The target is a stress-response A/B barrel domain-containing protein from Nyssaceae.

Target sequence: MGKFRSITLIKLKEGDREEECVRMLEEQAKAKGLVIKSIEIEIGEDKITPEPLRHGFTHILMITFHTKEDFVAYRCDPKNAKFPSALSKSIEDLLIFNYEAVEL

Starting nanobody, numbered sequentially along the chain: QVQLQESGGGLVQPGGSLRLSCAASGSISRYSNMGWYRQAPGKQREPVAISDFLGFAFYAEPVKGRFTISRDNAQNKVYLQMNSLKPEDTAVYYCWLEEVIGGYESWGQGTQVTVSS

Computed backbone of the complex, before any changes:
């Protein structure tokens, strides 16, 4: 059975404290990983794709769970329901995609 | 700005049921969390039930199994079905909305729920 993955593409506002927001995203990802040791959390910045081709999205947060039930439990914990206020103010848009992976 | 309007509060006997409704109007982003907080006299406002933008629900421990939150995203409404009500559920219940993008919060004016013999 394949793992369950949650992908969030993040469009950060231009000229806003981008470096501070990235740091906060990284710290939040590490904290979540330490609380739920059975998941993997990755964050990345797209430094390759020209802005129009990525539709302005700048970063990706990827969370891998062993099962869909683990994802549901994670989402039902209020500590995981929202970004910190400062980060939320720096986000222009999100694109969220959740899926059960098919092993090939 | 989002405006929130609650309805459905009232007086009910222990063991009874009430259904609270909240209508949101204005510009609402597609990534909004909605829910219910309550405040009893002399106590701090506390979360009761929250439905995130994906539809997953959080419930405070004292209400688990008795309260059910639901959303109608097409009409921008959130509901709280309250069953098996106890006197300790007596409080003003506030509708709450949080926009994930921008971090904006909105509060309703509150509706009184009184559980008494």
């Amino acid at each position: 059975m394949g793992k369950f993955r949650s992908i969030t593409l993040i469009k950060l506002k231009e000229g806003d404290r981008e470096e501070e927001c990235v740091r906060m995203l990284e710290e939040q990802a590490k904290a979540k990983g330490l609380v739920i040791k059975s998941i993997e959390i990755e964050i990345g910045e797209d430094k390759i794709t020209p802005e129009p081709l990525r539709h302005g999205f700048t970063h990706i947060l990827m969370i891998t769970f062993h099962t869909k039930e683990d994802f549901v439990a994670y989402r039902c914990d209020p500590k995981n329901a929202k970004f910190p206020s400062a980060l939320s103010k720096s986000i222009e848009d999100l694109l969220i995609f959740n899926y059960e992976a098919v092993e090939l | 700005q989002v405006q929130l309007q609650e309805s459905g509060g009232g007086l009910v006997q222990p063991g009874g049921s009430l259904r609270l409704s909240c209508a949101a109007s204005g510009s609402i982003s597609r990534y909004s969390n909605m829910g219910w907080y309550r405040q009893a006299p002399g106590k701090q406002r506390e979360p009761v039930a929250i439905s995130d933008f994906l539809g997953f629900a959080f419930y405070a421990e004292p209400v688990k199994g008795r309260f059910t939150i639901s959303r109608d995203n097409a009409q921008n409404k959130v509901y709280l079905q309250m069953n098996s009500l106890k006197p300790e559920d007596t409080a003003v219940y506030y509708c709450w909305l949080e926009e994930v993008i921008g971090g904006y919060e909105s509060w309703g004016q509150g509706t009184q729920v009184t559980v008494s013999s």

All the structures here, and the effects of every sequence change, were computed rather than measured.

The first variant was Y31->F/A57->R/I101->V. The binder's Y31 had packed against target L94 and I96 and hydrogen-bonded to the L94 backbone, A57 had grazed C76, and I101 had lain along I91 through L94. Following these substitutions, the nanobody was predicted to bind more tightly, and this variant became the parent. F31 kept only the L94 packing, R57 still grazed C76, and V101 touched I91, E92 and L94. The contacts did not explain the gain, and no single substitution could be credited.

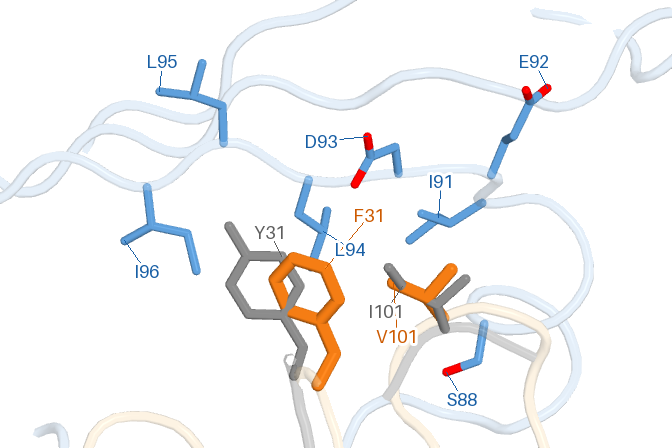
I101->V and Y31->F beside target I91 through I96, with old side chains gray, new ones orange and target residues blue. These views use one predicted model apiece and draw its polar contacts as dashes; the description keeps to bonds found in a majority of the models.

In D52->L/F56->L/E98->L, the binder's D52 had formed a salt bridge with target R75, F56 had covered F71, V72, R75 and C76, and E98 had touched K82. Checked in silico, the combination looked like a downgrade and was dropped. L52 packed on R75 and C76, L98 on A81 and K82, and L56 on F71 alone. Losing both a charge pair and a broad aromatic contact may have been the cost.

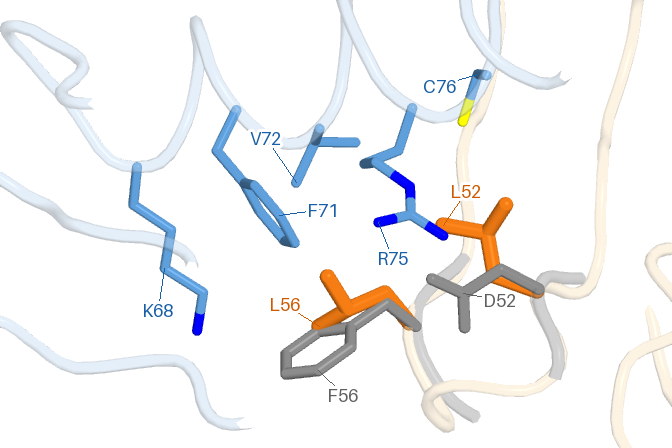
F56->L and D52->L near target F71, V72, R75 and C76, with the old binder overlaid on the new pose.

G103->N added a side chain where the binder's CDR3 had just brushed target S88 and K89. This variant's predicted affinity sank far below the parent's. N103 reached K82 and the F83 backbone, but binder F56 lost R75 and C76, and W96 lost K82. Glycine probably allowed a close fit that a side chain disturbed.

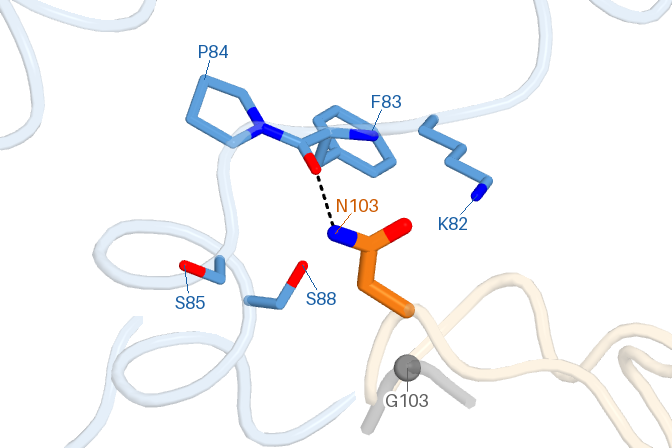
G103->N near target K82, F83 and S88, with the old binder overlaid on the new pose.

R30->K changed the CDR1 residue that formed a salt bridge with target D93. The substitution was predicted to be roughly neutral and was not kept. Lysine made no stable contact, suggesting that this bridge contributed little.

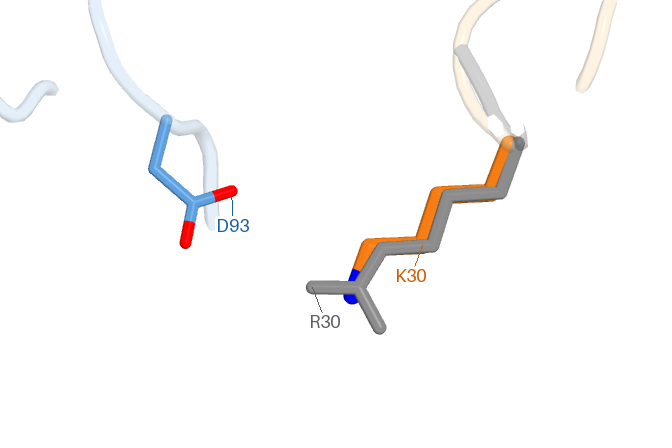
R30->K beside target D93.

E98->Y replaced a CDR3 glutamate that rested against target K82. With this substitution, the nanobody was expected to bind more tightly, and the variant became the parent. Y98 packed on A81 and K82 and hydrogen-bonded to S88 and the F83 backbone. Tyrosine probably suited this stretch because it offered both a ring for packing and a hydroxyl for hydrogen bonding.

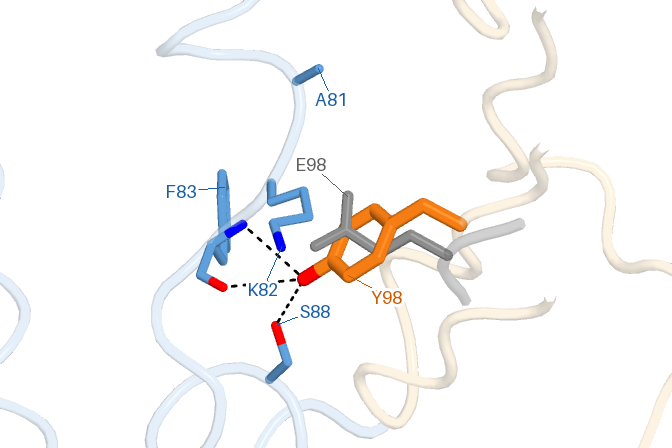
E98->Y among target A81, K82, F83 and S88.

D52->A/F56->V/G103->V altered the binder's salt bridge to target R75, its ring over F71, V72, R75 and C76, and its glycine near S88. In silico, this looked like a large downgrade, and the parent stayed. No reliable pose emerged, so new contacts could not be read. The earlier G103->N result made the glycine a suspect, though any of the three could have contributed.

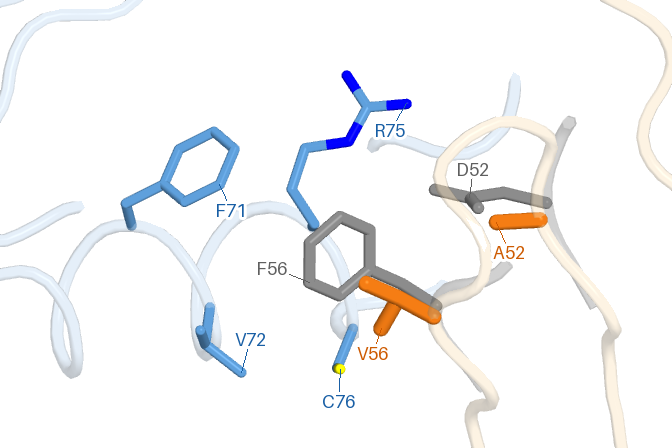
F56->V and D52->A near target F71, V72, R75 and C76, with the variant overlaid on the parent's pose.

V100->I enlarged a binder residue that packed on target F83 and bonded to S88 through its own backbone. Predicted affinity stayed about level, and valine was retained. Isoleucine made the same contacts, so its extra carbon apparently added little.

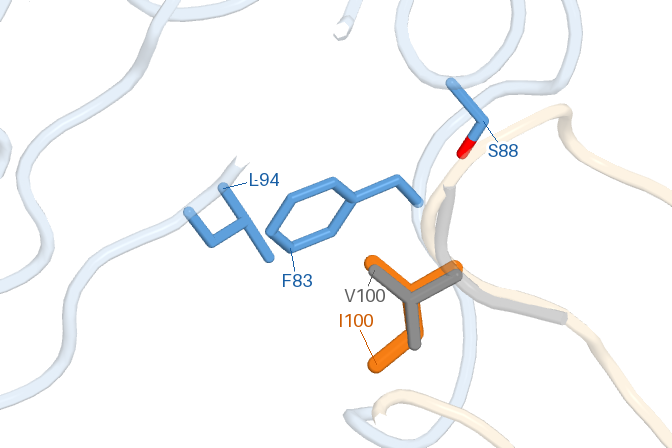
V100->I near target F83, S88 and L94.

Next came W96->F/Y98->D/G102->R. The binder's W96 had touched target K82, Y98 had engaged A81, K82, F83 and S88, and G102 had shared a backbone hydrogen bond with S88. The substitutions reduced predicted affinity and were discarded. F96 had no lasting contact, D98 held only K82, now with a salt bridge, and R102 preserved the backbone bond. The missing aromatic contacts were a plausible cause.

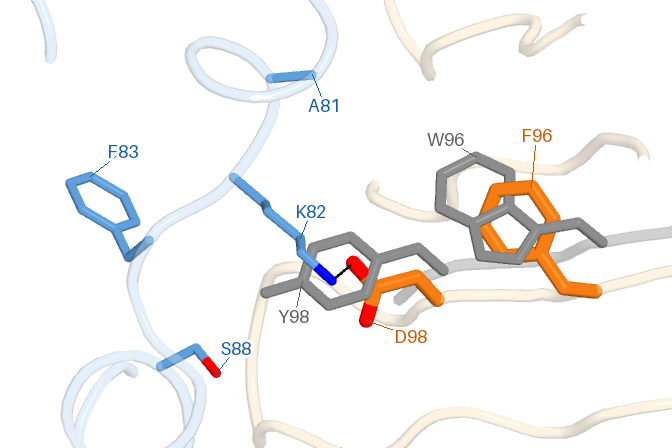
Y98->D and W96->F near target A81, K82, F83 and S88.

In N33->M/V101->Y/E105->D, the binder's N33 had hydrogen-bonded to the target's A81 backbone, V101 had packed on I91 and E92, and E105 had paired with K82. Following these substitutions, binding was predicted to weaken, so the parent stood. M33 merely packed on A81, Y101 touched I91 and bonded to D93, and D105 kept the salt bridge. Binder F56 also lost C76, and Y98 its bond to S88, perhaps because the bulkier residues shifted the fit.

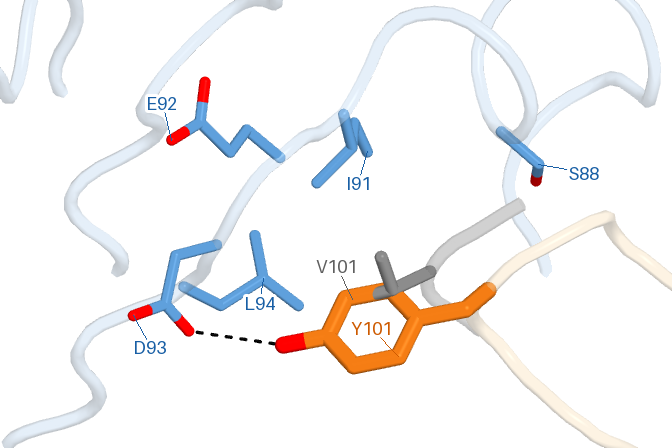
V101->Y near target S88 and I91 through L94.

R30->Y/F58->R/G103->D changed binder residues that had paired with target D93, packed on P78 and skimmed S88, respectively. Checked computationally, it looked like a severe downgrade and was set aside. The complex had no dependable pose. Once again a large loss accompanied a side chain at 103, although the other substitutions shared the suspicion.

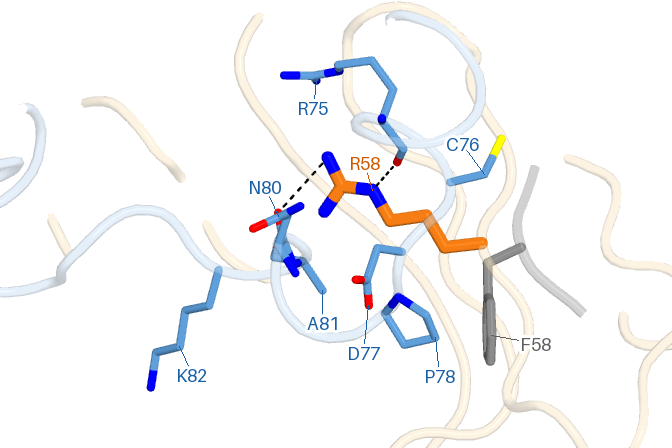
F58->R near target R75 through K82.

F56->Y added a hydroxyl to the CDR2 ring covering target F71, V72, R75 and C76. The variant's affinity probably stayed level with the parent's, and it was not adopted. Y56 preserved those contacts, and binder V100 picked up L94. The ring seemed to be what this helical patch needed.

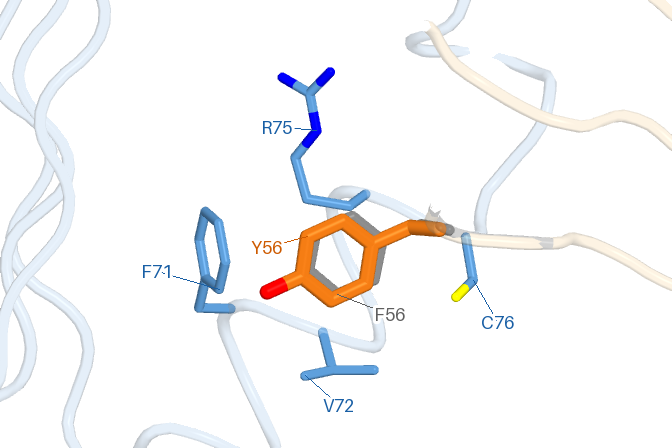
F56->Y against target F71, V72, R75 and C76.

V100->N put a polar side chain where the binder's valine packed on target F83 and made a backbone bond to S88. The substitution enhanced predicted affinity, giving a new parent. N100 kept both interactions, touched K82 and hydrogen-bonded to the F83 backbone, while binder Y98 and G103 gained bonds to S85. An amide could satisfy the target loop's backbone as neither valine nor isoleucine could, which likely helped seat CDR3.

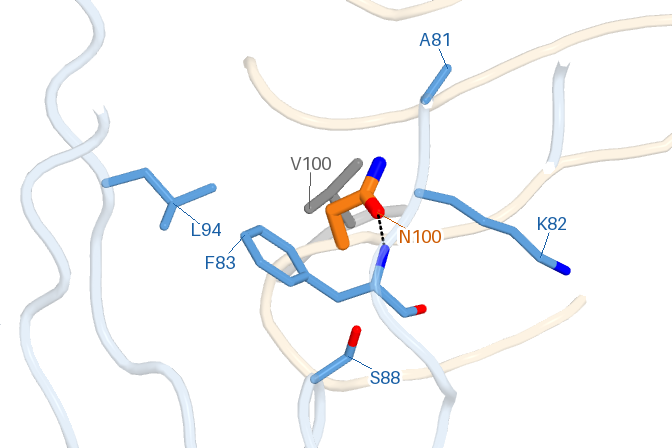
V100->N near target K82, F83 and S88.

I28->V shortened a CDR1 residue with no persistent target contact. Afterward, the nanobody was expected to bind about as tightly as the parent, which was retained. Valine made no stable contact either, consistent with a position outside the interface.

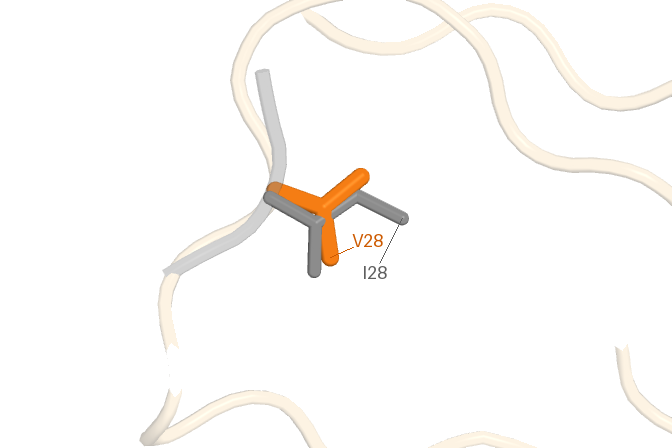
I28->V, with no target residue close enough to draw.

F58->R was then tried alone, replacing the binder ring that lay on target P78. In silico, it looked like a downgrade and was not kept. R58 packed on C76, D77, P78 and A81 and bonded to the backbones of R75, D77 and N80. However, it brought positive charge close to R75, while binder N100 lost K82 and G103 lost S85. Repulsion and a loosened CDR3 may have outweighed the added contacts.

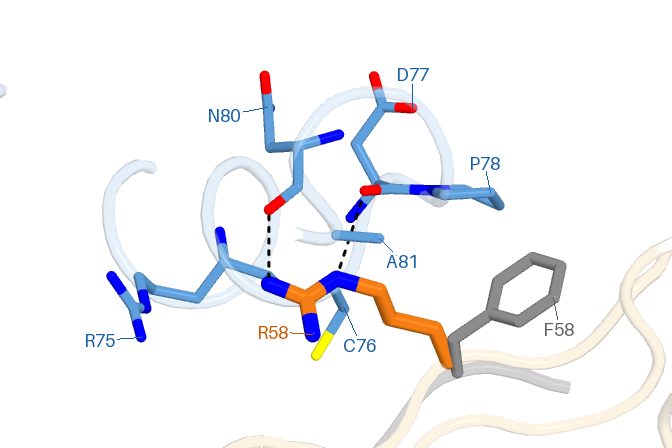
F58->R among target R75, C76, D77, P78, N80 and A81.

F31->L swapped the CDR1 ring packed on target L94 for a smaller hydrophobic side chain. Computed affinity fell far below that of the parent, which stayed. L31 only grazed D93 and L94, binder R30 lost its salt bridge, and V101 lost L94. Leucine apparently lacked the reach or flat shape to hold this strand.

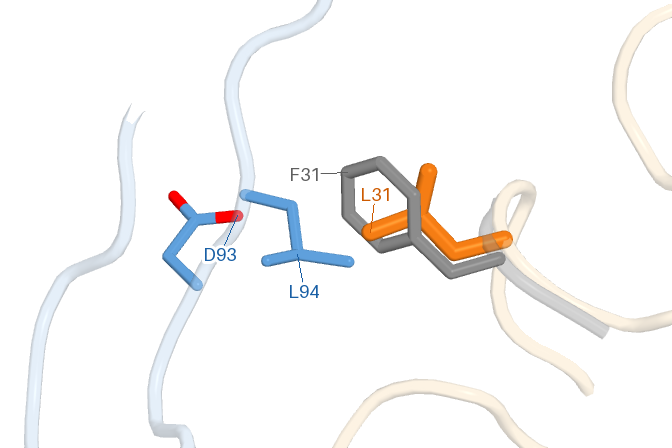
F31->L beside target D93 and L94.

F53->M replaced a CDR2 ring resting on target I96. The substitution was modelled as about neutral and was not carried forward. M53 packed on both L94 and I96, so a flexible hydrophobic chain seemed sufficient here.

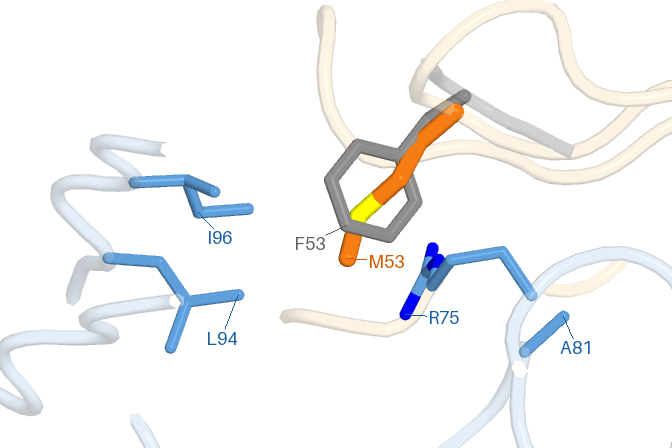
F53->M near target L94 and I96.

F31->R put a charge in place of the binder's ring on target L94. Following this substitution, binding was predicted to be much weaker, and phenylalanine stayed. R31 bonded to the L94 backbone and took over the D93 salt bridge from binder R30, while Y98 and N100 lost bonds to the S85 and F83 backbones. As with leucine, the result suggested that aromatic packing here supported the wider interface.

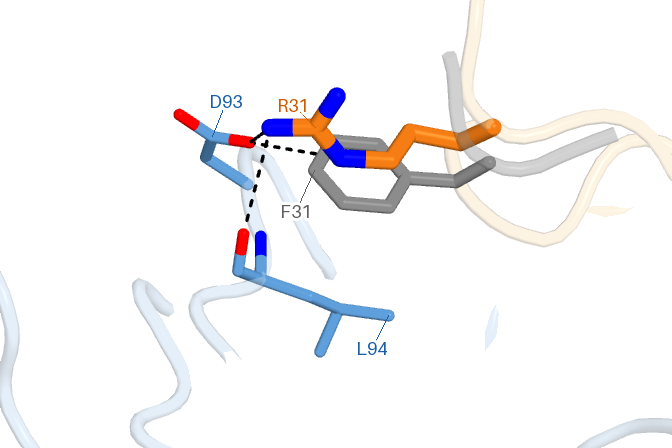
F31->R beside target D93 and L94.

Y98->D, on its own, removed the binder tyrosine that packed on target K82 and bonded to F83, S85 and S88. Checked in silico, it looked like a downgrade and was dropped. D98 formed a salt bridge with K82, but the tyrosine's hydrogen bonds vanished, and binder N100 and G103 lost contacts too. Together with E98->Y, this suggested that the site preferred tyrosine's network to an acid, despite the nearby lysine.

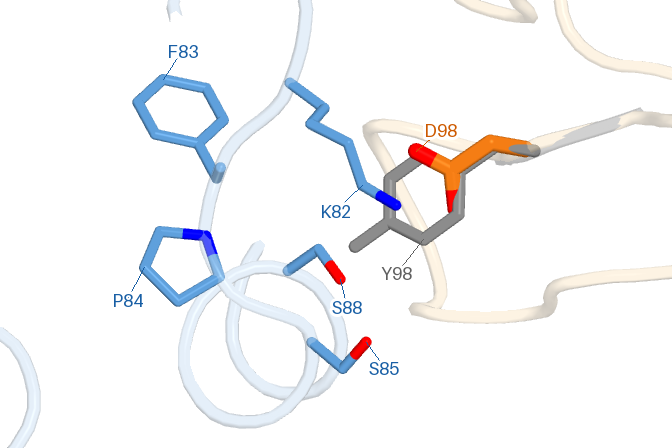
Y98->D near target K82, F83, S85 and S88.

The best design overall carried Y31->F/A57->R/I101->V/E98->Y/V100->N. It was predicted to bind far better than the starting nanobody, with moderate confidence in the modelled interface.

Its sequence: QVQLQESGGGLVQPGGSLRLSCAASGSISRFSNMGWYRQAPGKQREPVAISDFLGFRFYAEPVKGRFTISRDNAQNKVYLQMNSLKPEDTAVYYCWLYENVGGYESWGQGTQVTVSS

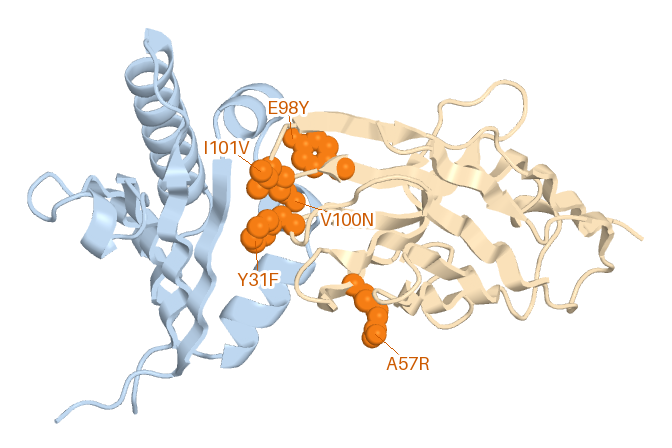
The final complex, with the target pale blue, the binder pale orange and side chains that differ from the start as orange spheres.

So what did this target want? Along target K82 through S88, the predictions favored hydrogen bonding from CDR3, much of it to backbone, with tyrosine at binder position 98, asparagine at 100 and glycine at 103. On the target's strand, they favored an aromatic ring at binder 31 against L94, and either phenylalanine or methionine at 53 against I96. On the helical patch from target F71 to P78, they favored phenylalanine or tyrosine at binder 56 and phenylalanine at 58. Binder D52, paired with target R75, and V101, against I91, E92 and L94, also belonged to this interface, though neither was tested alone.

The predictions argued against a side chain at binder 103, leucine or arginine at 31, arginine at 58 and an acid at 98, while tolerating conservative substitutions at 28 and 30. New salt bridges and extra contacts did not pay off when they came at the expense of the aromatic packing and the CDR3 hydrogen bonds.